Designing an antibody Fv against a DUF5678 domain-containing protein

The target is a bacterial DUF5678 domain-containing protein: MEEISKEKLSLKEFEKKPDGSWVCVQNADLMTKSGKVIRVLPGTVFRKGCPLWGCEVAEALDEVSAVQ

The starting binder, numbered sequentially along each of VH and VL: VH: EVQLVQSGAEVKKPGSSVKVSCKASGGTSNNYLYSWVRQAPGQGLEWMGVIFQSRQTTNYAQKFQGRVTITADESTSTAYMELSSLRSEDTAVYYCARINILADEGPSWGQGTLVTVSS VL: NFMLTQPHSVSESPGKTVTISCTRSSGGDRGYNVQWYQQRPGSAPTTVIYEASNRPSGVPDRFSGSIDSSSNSASLTISGLKTEDEADYYCQSNDNELYPRVFGGGTKLTVL

Modelled complex:
């Protein structure tokens, strides 16, 4: 399992939908703790339990939004 | 329900350009993503590129980089795709598709525009 | 780069169930943003499934979609087949990696 570097995760490129999923609304680069870069474009949807390239992006976004 | 109405069929000579329009019948959001997809005779669907309306951000398939330009005009609810340096292999039906990326919906499709490139 | 692989054709009798697969050749194993499009001869595509398993309004509930993350695949299942379901079906991945959006090669469904 790959982890997102939450300290480098910005919320401005993402929107939370009423059903609890997240959607990319601006070009974004997701940084993993291993140093990989995953580029996401507007329209990409993230759901809990549906990792992108082994990363639980929706969980990371929820965690960052809850602290902010 | 949204309807996407595309411009009419075109016959073009090699080396020229074509600009296809795609007008949406409704929608007041700026969260629309427009995609352009083509289908050569007897072939499958081929993605060409997208534009995200609010940020005017485009992403093109590598095959078309340098030949395709996709634009969107919010005031007229119209997206455009221009393909330059046309060749006979560009003969295809060109489709637009639209989605509000913040809504709970799938893409809506235009009726298609036949572009024929012949000498 | 990855590809989406679909069977070239499938066939089944009216009233039966068919499943069309869409397998990703490489890359991520989950988070699969998949749409399914139906295209009848001479017509524009229409969306029958979006975001892996959602049906647009007006699409019968006999159309369903699923993801199998262990095999990097998505499936479209059509139960209670009708002759009007005879069409080409395309899967499409939304841009959820560094690669451009991709279509599968299409599957011709014949209802015999």
């Amino acid at each position: 399992m790959e982890e997102i570097s939450k300290e480098k995760l910005s919320l401005k490129e993402f929107e939370k939908k009423p059903d609890g999923s997240w959607v990319c609304v601006q070009n974004a680069d997701l940084m993993t703790k291993s140093g990989k870069v995953i580029r996401v474009l507007p329209g990409t949807v993230f759901r809990k339990g549906c990792p992108l390239w082994g990363c639980e992006v929706a969980e990371a976004l929820d965690e960052v939004s809850a602290v902010q | 329900e949204v309807q996407l109405v595309q411009s009419g069929a075109e016959v073009k000579k090699p080396g020229s350009s074509v600009k296809v329009s795609c007008k949406a019948s409704g929608g007041t959001s700026n969260n629309y993503l427009y995609s352009w997809v083509r289908q050569a005779p007897g072939q499958g669907l081929e993605w060409m590129g997208v534009i995200f309306q609010s940020r005017q951000t485009t992403n093109y398939a590598q095959k078309f980089q340098g030949r395709v330009t996709i634009t969107a005009d919010e005031s007229t609810s119209t997206a455009y795709m221009e393909l330059s340096s046309l060749r006979s292999e560009d003969t295809a039906v060109y489709y637009c598709a639209r989605i509000n990326i913040l809504a709970d919906e799938g893409p809506s499709w235009g009726q298609g525009t036949l572009v024929t490139v012949s000498s | 780069n990855f590809m989406l692989t679909q069977p070239h054709s499938v066939s089944e009798s009216p009233g039966k169930t068919v499943t069309i697969s869409c397998t990703r050749s490489s890359g991520g194993d989950r988070g699969y943003n998949v749409q399914w499009y139906q295209q009848r001869p001479g017509s524009a595509p229409t969306t029958v499934i979006y975001e892996a398993s959602n049906r647009p309004s007006g699409v019968p509930d006999r159309f369903s979609g699923s993801i199998d993350s262990s095999s990097n695949s998505a499936s479209l299942t059509i139960s209670g087949l009708k002759t009007e379901d005879e069409a080409d079906y395309y899967c499409q991945s939304n841009d959820n990696e560094l690669y451009p959006r991709v279509f599968g090669g299409g599957t011709k469904l014949t209802v015999l």

All structures and binding outcomes here are computed predictions, not measurements.

1. Will phenylalanine in place of VL Arg30 let the binder engage the target more strongly? Prediction: Yes, more strongly, and this design replaces the start as the reference. In CDR-L1, the arginine rests against target Pro51, whereas phenylalanine only grazes target Leu52. The benefit may be indirect, since new hydrogen bonds join VL Asn96 to the backbone of target Arg39 and VH Arg55 to that of target Lys12.

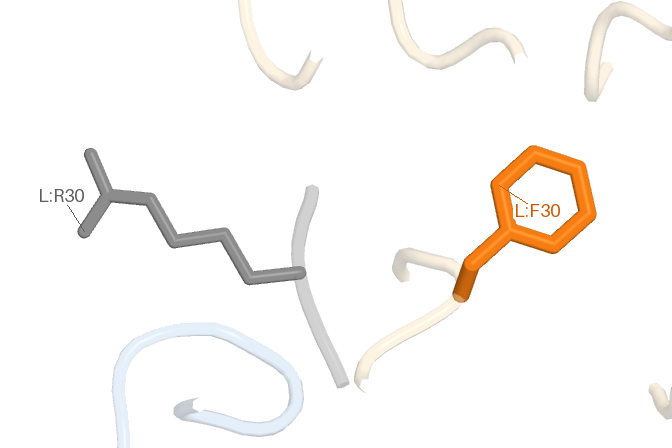
Phenylalanine (orange) in place of VL Arg30 (gray), with the old binder laid onto the new pose and no target residue (otherwise blue) close enough to draw. Dashes in these pictures mark polar contacts in a single prediction; some don't hold up in repeat predictions, and the text doesn't count them.

2. Would isoleucine in place of VL Asn96, with arginine in place of VL Tyr99, give a better binder? Prediction: No, a far worse one, so the reference stands. In CDR-L3, isoleucine still meets target Trp53, but the hydrogen bonds to the backbone of target Arg39 disappear. Arginine gives up the tyrosine's hydrogen bond to target Asp29 and its packing along target Arg39, Val40 and Leu41. Both losses probably contribute.

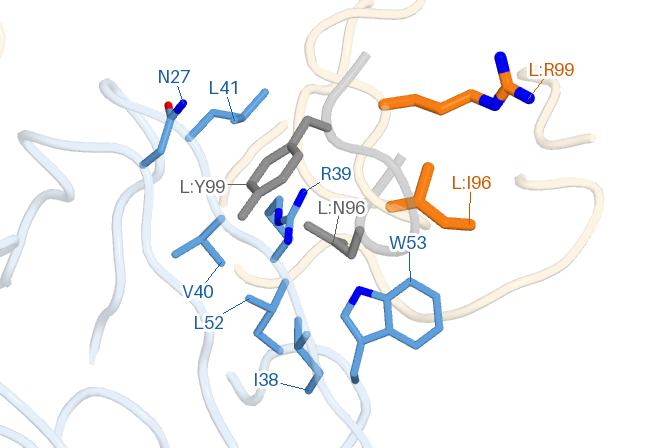
Isoleucine and arginine in place of VL Asn96 and Tyr99, with target Arg39, Val40, Leu41 and Trp53.

3. Is phenylalanine in place of VL Asp29 affinity-enhancing, affinity-reducing or neutral? Prediction: Strongly affinity-reducing, and it is not kept. This CDR-L1 aspartate hydrogen-bonds to the backbone of target Trp53. A phenyl ring has no oxygen to accept such a bond, and it finds no lasting contact. The binder also shifts, bringing VL Glu51 near the like-charged target Asp19.

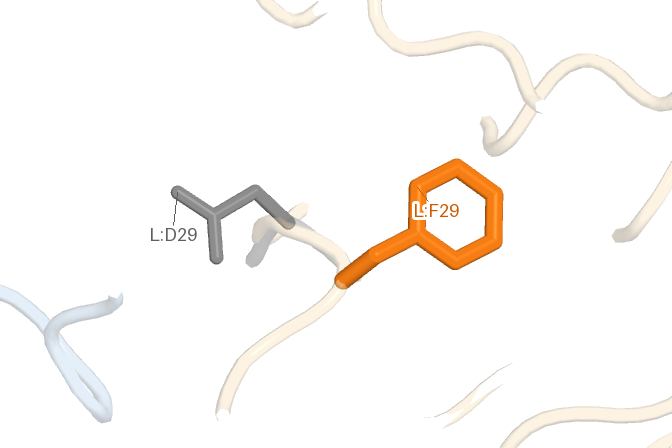
Phenylalanine in place of VL Asp29, with the old binder laid onto the new pose and no target residue close enough to draw.

4. What does aspartate in place of VL Asn96 do to binding? Prediction: Binding becomes weaker, so asparagine stays. Aspartate keeps the packing against target Trp53 and even hydrogen-bonds to it, but loses the bonds to the backbone of target Arg39. The asparagine amide can donate a hydrogen bond where a carboxylate cannot, which may suit this target strand better.

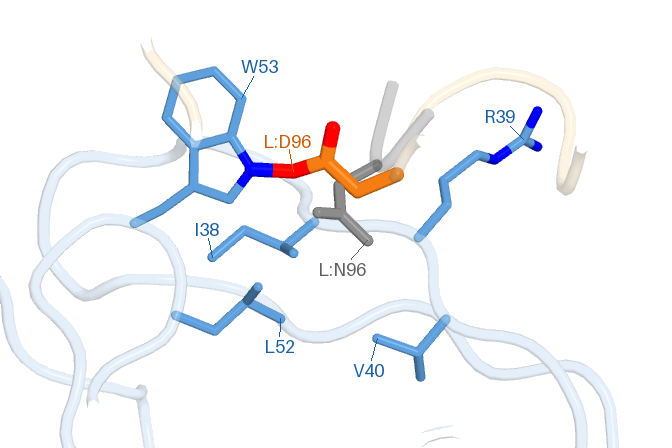
Aspartate in place of VL Asn96, with target Ile38, Arg39 and Trp53.

5. In which direction does arginine in place of VL Tyr32 shift affinity? Prediction: Sharply downward, and the reference holds. The CDR-L1 tyrosine lies against target Arg47 and Cys50. A positive charge beside that target arginine could be repelled, but the variant cannot be placed reliably on the target, so this remains a guess.

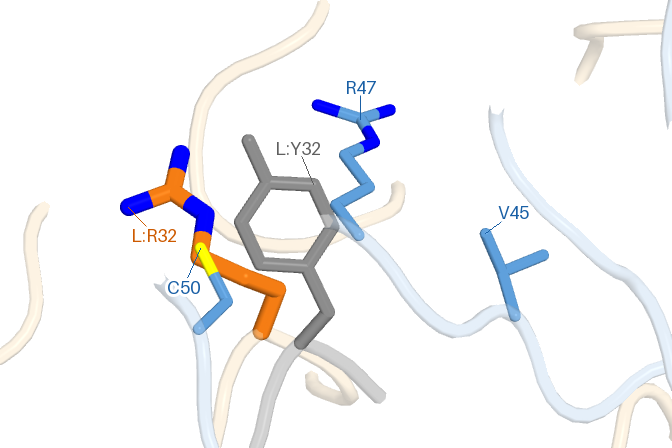
Arginine in place of VL Tyr32, laid onto the earlier design's pose, with target Val45, Arg47 and Cys50.

6. Does a design with lysine in place of VH Arg55 and aspartate in place of VL Glu97 bind more strongly? Prediction: No, it appears to bind more weakly, and both are dropped. In CDR-H2, lysine loses the arginine's hydrogen bonds to target Gln26 and the backbone of target Lys12. In CDR-L3, aspartate loses the glutamate's contact with target Trp53 and its backbone hydrogen bond to target Arg39. Both charges are preserved, so reach and shape seem to matter at one or both sites.

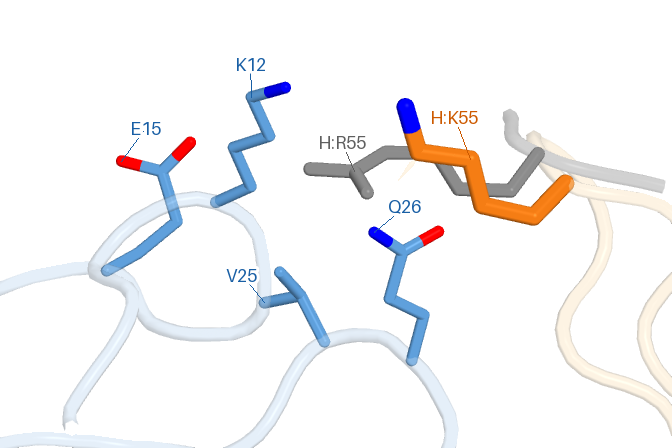
Lysine in place of VH Arg55, with target Lys12, Glu15, Val25 and Gln26.

7. Will aspartate in place of VH Leu33, with valine in place of VL Tyr99, let the binder engage more strongly? Prediction: No, far less strongly, and neither is kept. In the reference, the CDR-H1 leucine sits against target Pro42 and the tyrosine spans target Arg39 to Leu41. A charge may suit the proline poorly, and valine may be too short, but the modelled complex is too uncertain to confirm either idea.

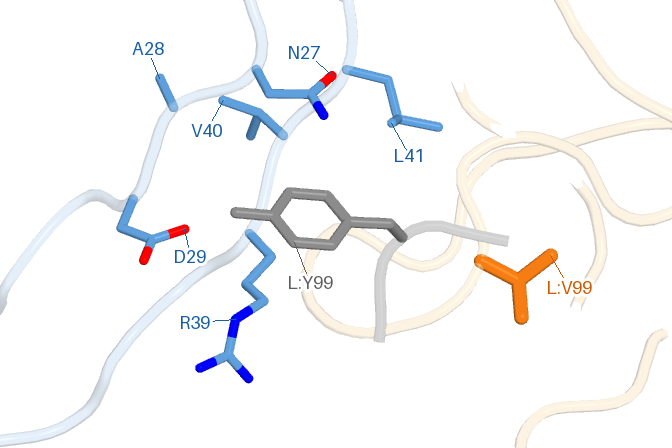
Valine in place of VL Tyr99, laid onto the earlier design's pose, with target Asp29, Arg39, Val40 and Leu41.

8. Would leucine in place of VH Phe52, with valine in place of VL Tyr32, give a better binder? Prediction: Yes, a far better one, which becomes the reference. In CDR-H2, leucine keeps the phenylalanine's contacts with target Val25 and Pro42. Valine retains target Arg47 and Cys50 as neighbours and adds target Val45, while VH Arg55 gains a salt bridge to target Glu15. Smaller hydrophobic side chains may let the surfaces fit more closely, though neither substitution can be credited alone.

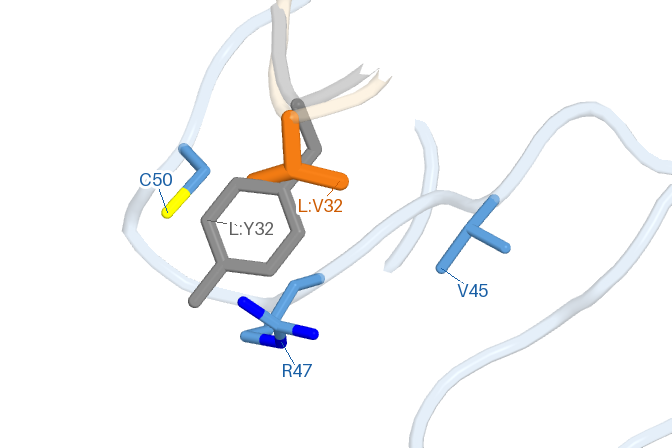
Valine in place of VL Tyr32, with target Val45, Arg47 and Cys50.

9. Is proline in place of VL Asn94, with phenylalanine in place of VL Tyr99, affinity-enhancing, affinity-reducing or neutral? Prediction: About neutral, so the reference is unchanged. In CDR-L3, proline only brushes target Leu41, where asparagine packs. Phenylalanine loses the hydrogen bond to target Asp29 but still lies along target Asn27, Arg39 and Val40, and also meets target Leu41. This suggests that the ring matters more than its hydroxyl.

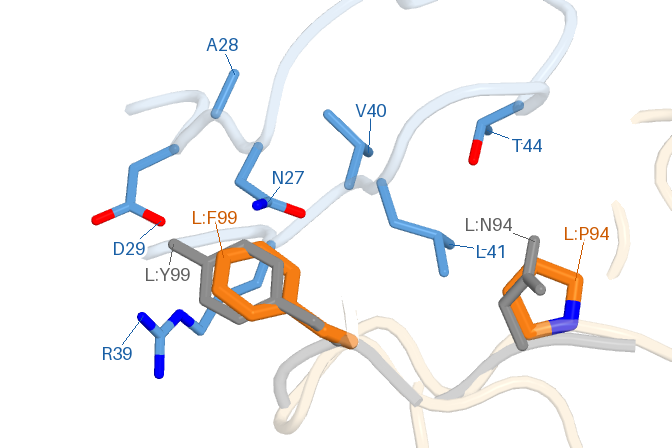
Proline and phenylalanine in place of VL Asn94 and Tyr99, with target Asn27, Asp29, Arg39, Leu41 and Thr44.

10. What consequence does arginine in place of VL Tyr99 have on its own? Prediction: Binding becomes weaker, and tyrosine stays. Arginine holds none of the ring's contacts, and VL Asn96 loses a hydrogen bond to the backbone of target Arg39. A flexible, positive side chain is probably a poor replacement for a flat ring beside that target arginine.

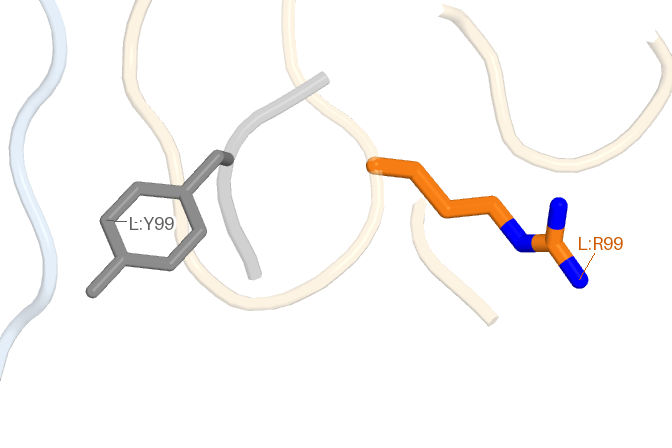
Arginine in place of VL Tyr99, with the old binder laid onto the new pose and no target residue close enough to draw.

11. Which way does affinity move with tyrosine in place of VH Leu102 and glutamate in place of VL Asp29? Prediction: Neither way appreciably, and the reference stands. In CDR-H3, tyrosine hydrogen-bonds to target Glu15, which leucine only skims. Glutamate preserves the bond to the backbone of target Trp53 and adds one to that of target Gly54. The contacts do not explain why these additions bring no gain.

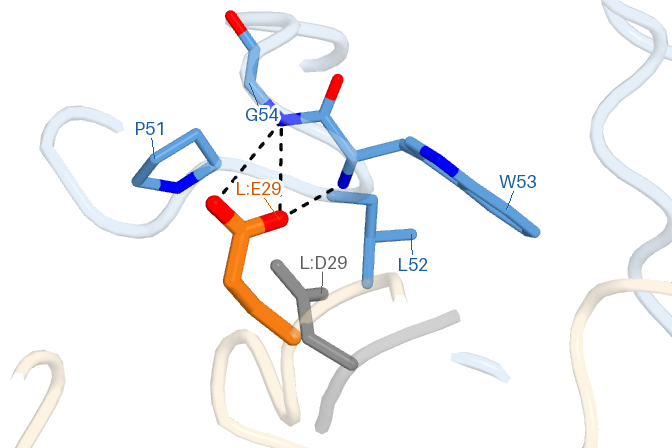
Glutamate in place of VL Asp29, with target Leu52, Trp53 and Gly54.

12. Does a design with leucine in place of VL Gly31 bind more strongly? Prediction: No, it appears to bind more weakly, so glycine remains. Leucine packs against target Leu52, which glycine hardly reaches, but VL Asp29 loses its bond to the backbone of target Trp53, and VL Glu97 its bond to target Arg39. Added bulk in CDR-L1 may displace more useful contacts.

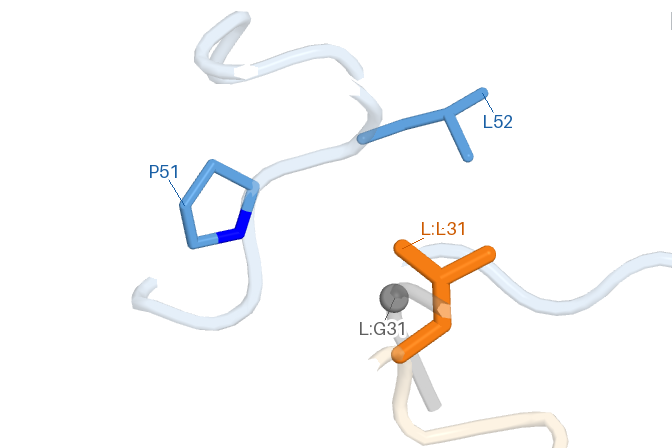
Leucine in place of VL Gly31, with target Pro51 and Leu52.

13. Will leucine in place of VL Asp29 let the binder engage more strongly? Prediction: No, far less strongly, and it is set aside. Contact with target Leu52 and the bond to the backbone of target Trp53 vanish, as does the salt bridge between VH Arg55 and target Glu15. Leucine resembles aspartate in shape, so the missing carboxylate is the likely cause, consistent with the phenylalanine and glutamate designs.

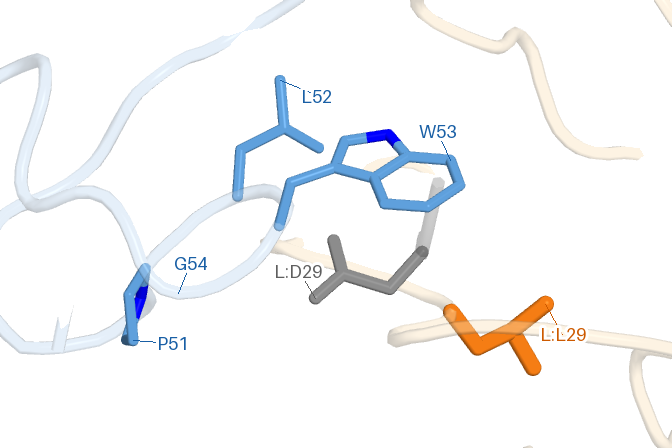
Leucine in place of VL Asp29, with target Leu52, Trp53 and Gly54.

14. Would isoleucine in place of VH Leu52 give a better binder? Prediction: No, a far worse one, so leucine stays. Isoleucine keeps contact with target Pro42 but loses target Val25. Elsewhere, VH Leu33 leaves target Pro42 and VL Asn96 loses its bonds to target Arg39. Branching next to the backbone, which both leucine and phenylalanine lack, may disturb how the binder sits.

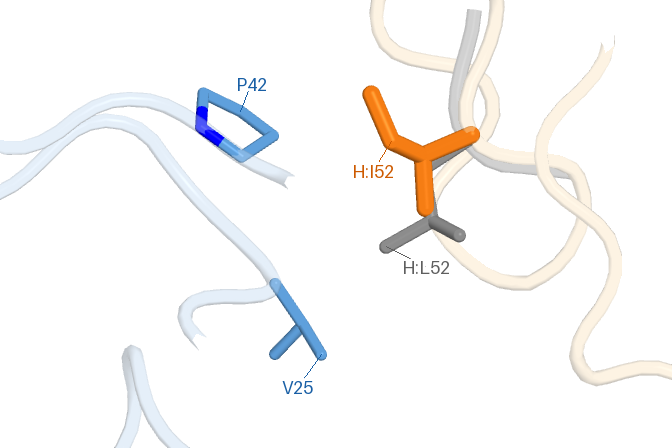
Isoleucine in place of VH Leu52, with target Val25 and Pro42.

15. Is methionine in place of VL Tyr99 affinity-enhancing, affinity-reducing or neutral? Prediction: Affinity-reducing, and the reference holds. Methionine makes no stable contact, forfeiting the packing against target Asn27, Arg39 and Val40 and the bond to target Asp29. Hydrophobicity alone seems unable to replace an aromatic face here.

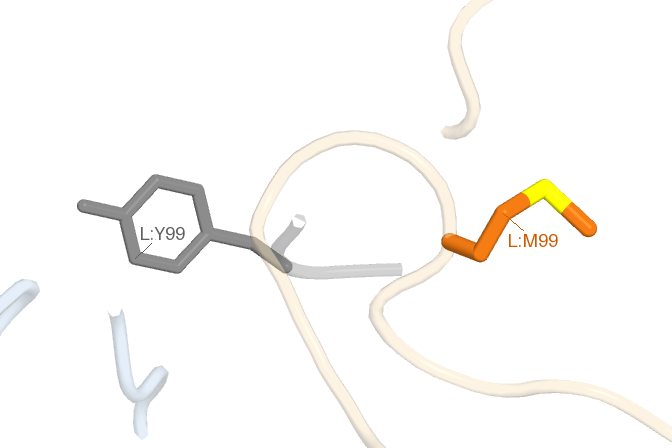
Methionine in place of VL Tyr99, with the old binder laid onto the new pose and no target residue close enough to draw.

16. What happens to binding with glutamine in place of VH Thr57 and alanine in place of VL Pro100? Prediction: It becomes stronger, and this design is the new reference. In CDR-H2, threonine only grazes the target, while the longer glutamine packs against target Asn27 and Pro42 and hydrogen-bonds to the former's backbone. In CDR-L3, alanine just reaches target Leu41, whereas proline has no lasting contact. Glutamine offers the more visible explanation, but removing proline could also relax its loop, and the effects are not separated.

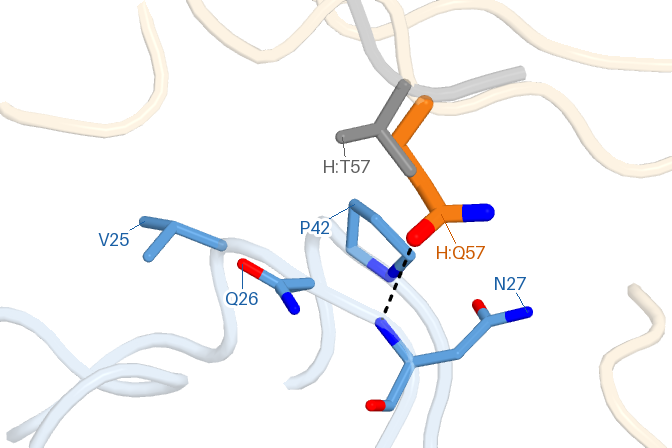
Glutamine in place of VH Thr57, with target Val25, Gln26, Asn27 and Pro42.

17. In which direction do aspartate in place of VL Gly27 and methionine in place of VL Phe30 shift affinity? Prediction: Neither; affinity is likely unchanged, and the reference stays. Glycine scarcely meets target Trp53, and aspartate finds no regular partner. Methionine, like phenylalanine, only brushes target Leu52. Both CDR-L1 positions appear peripheral, which may explain the tolerance.

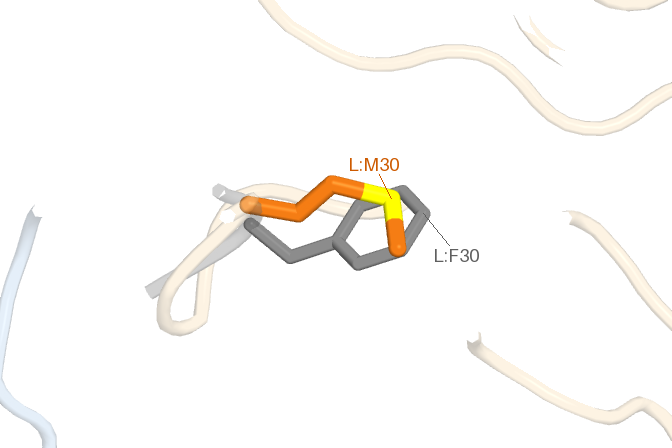
Methionine in place of VL Phe30, with no target residue close enough to draw.

Design 16 is the best overall, with a confidently modelled interface and far stronger predicted binding than the start. It carries the new residues VH Leu52 and Gln57 and VL Phe30, Val32 and Ala100.

Its sequence: VH: EVQLVQSGAEVKKPGSSVKVSCKASGGTSNNYLYSWVRQAPGQGLEWMGVILQSRQQTNYAQKFQGRVTITADESTSTAYMELSSLRSEDTAVYYCARINILADEGPSWGQGTLVTVSS VL: NFMLTQPHSVSESPGKTVTISCTRSSGGDFGVNVQWYQQRPGSAPTTVIYEASNRPSGVPDRFSGSIDSSSNSASLTISGLKTEDEADYYCQSNDNELYARVFGGGTKLTVL

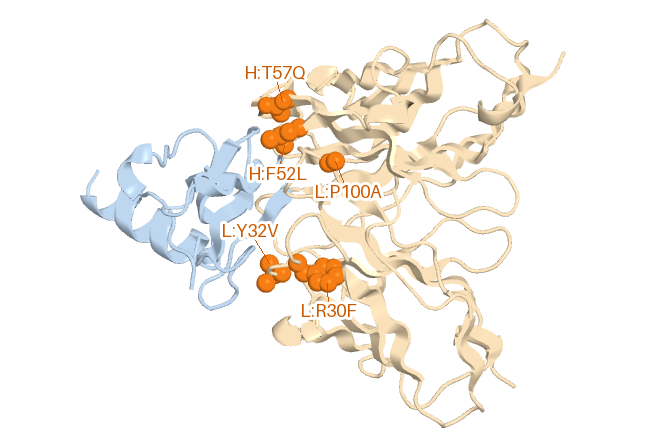
The final complex, with the target pale blue, the binder pale orange and side chains that differ from the start as orange spheres.

In VH, the predictions favor leucines at 33 and 52 against the target's Val25 and Pro42 patch. Around these they favor long polar side chains, with VH Arg55 reaching target Lys12, Glu15 and Gln26, and VH Gln57 reaching target Asn27.

In VL, they favor a carboxylate at 29 for the backbone of target Trp53, a compact hydrophobic residue at 32 beside target Val45, and asparagine at 96 with an aromatic ring at 99 along the target's Arg39 strand. VL Glu51 forms salt bridges with target Lys17 and Arg47, though no design varies it.

They disfavor hydrophobic residues at VL 29, bulk at VL 31, arginine at VL 32, aspartate at VL 96, loss of the ring at VL 99 and isoleucine at VH 52. Above all, they favor keeping the hydrogen bonds to the target's backbone, whose loss repeatedly accompanies weaker predicted binding.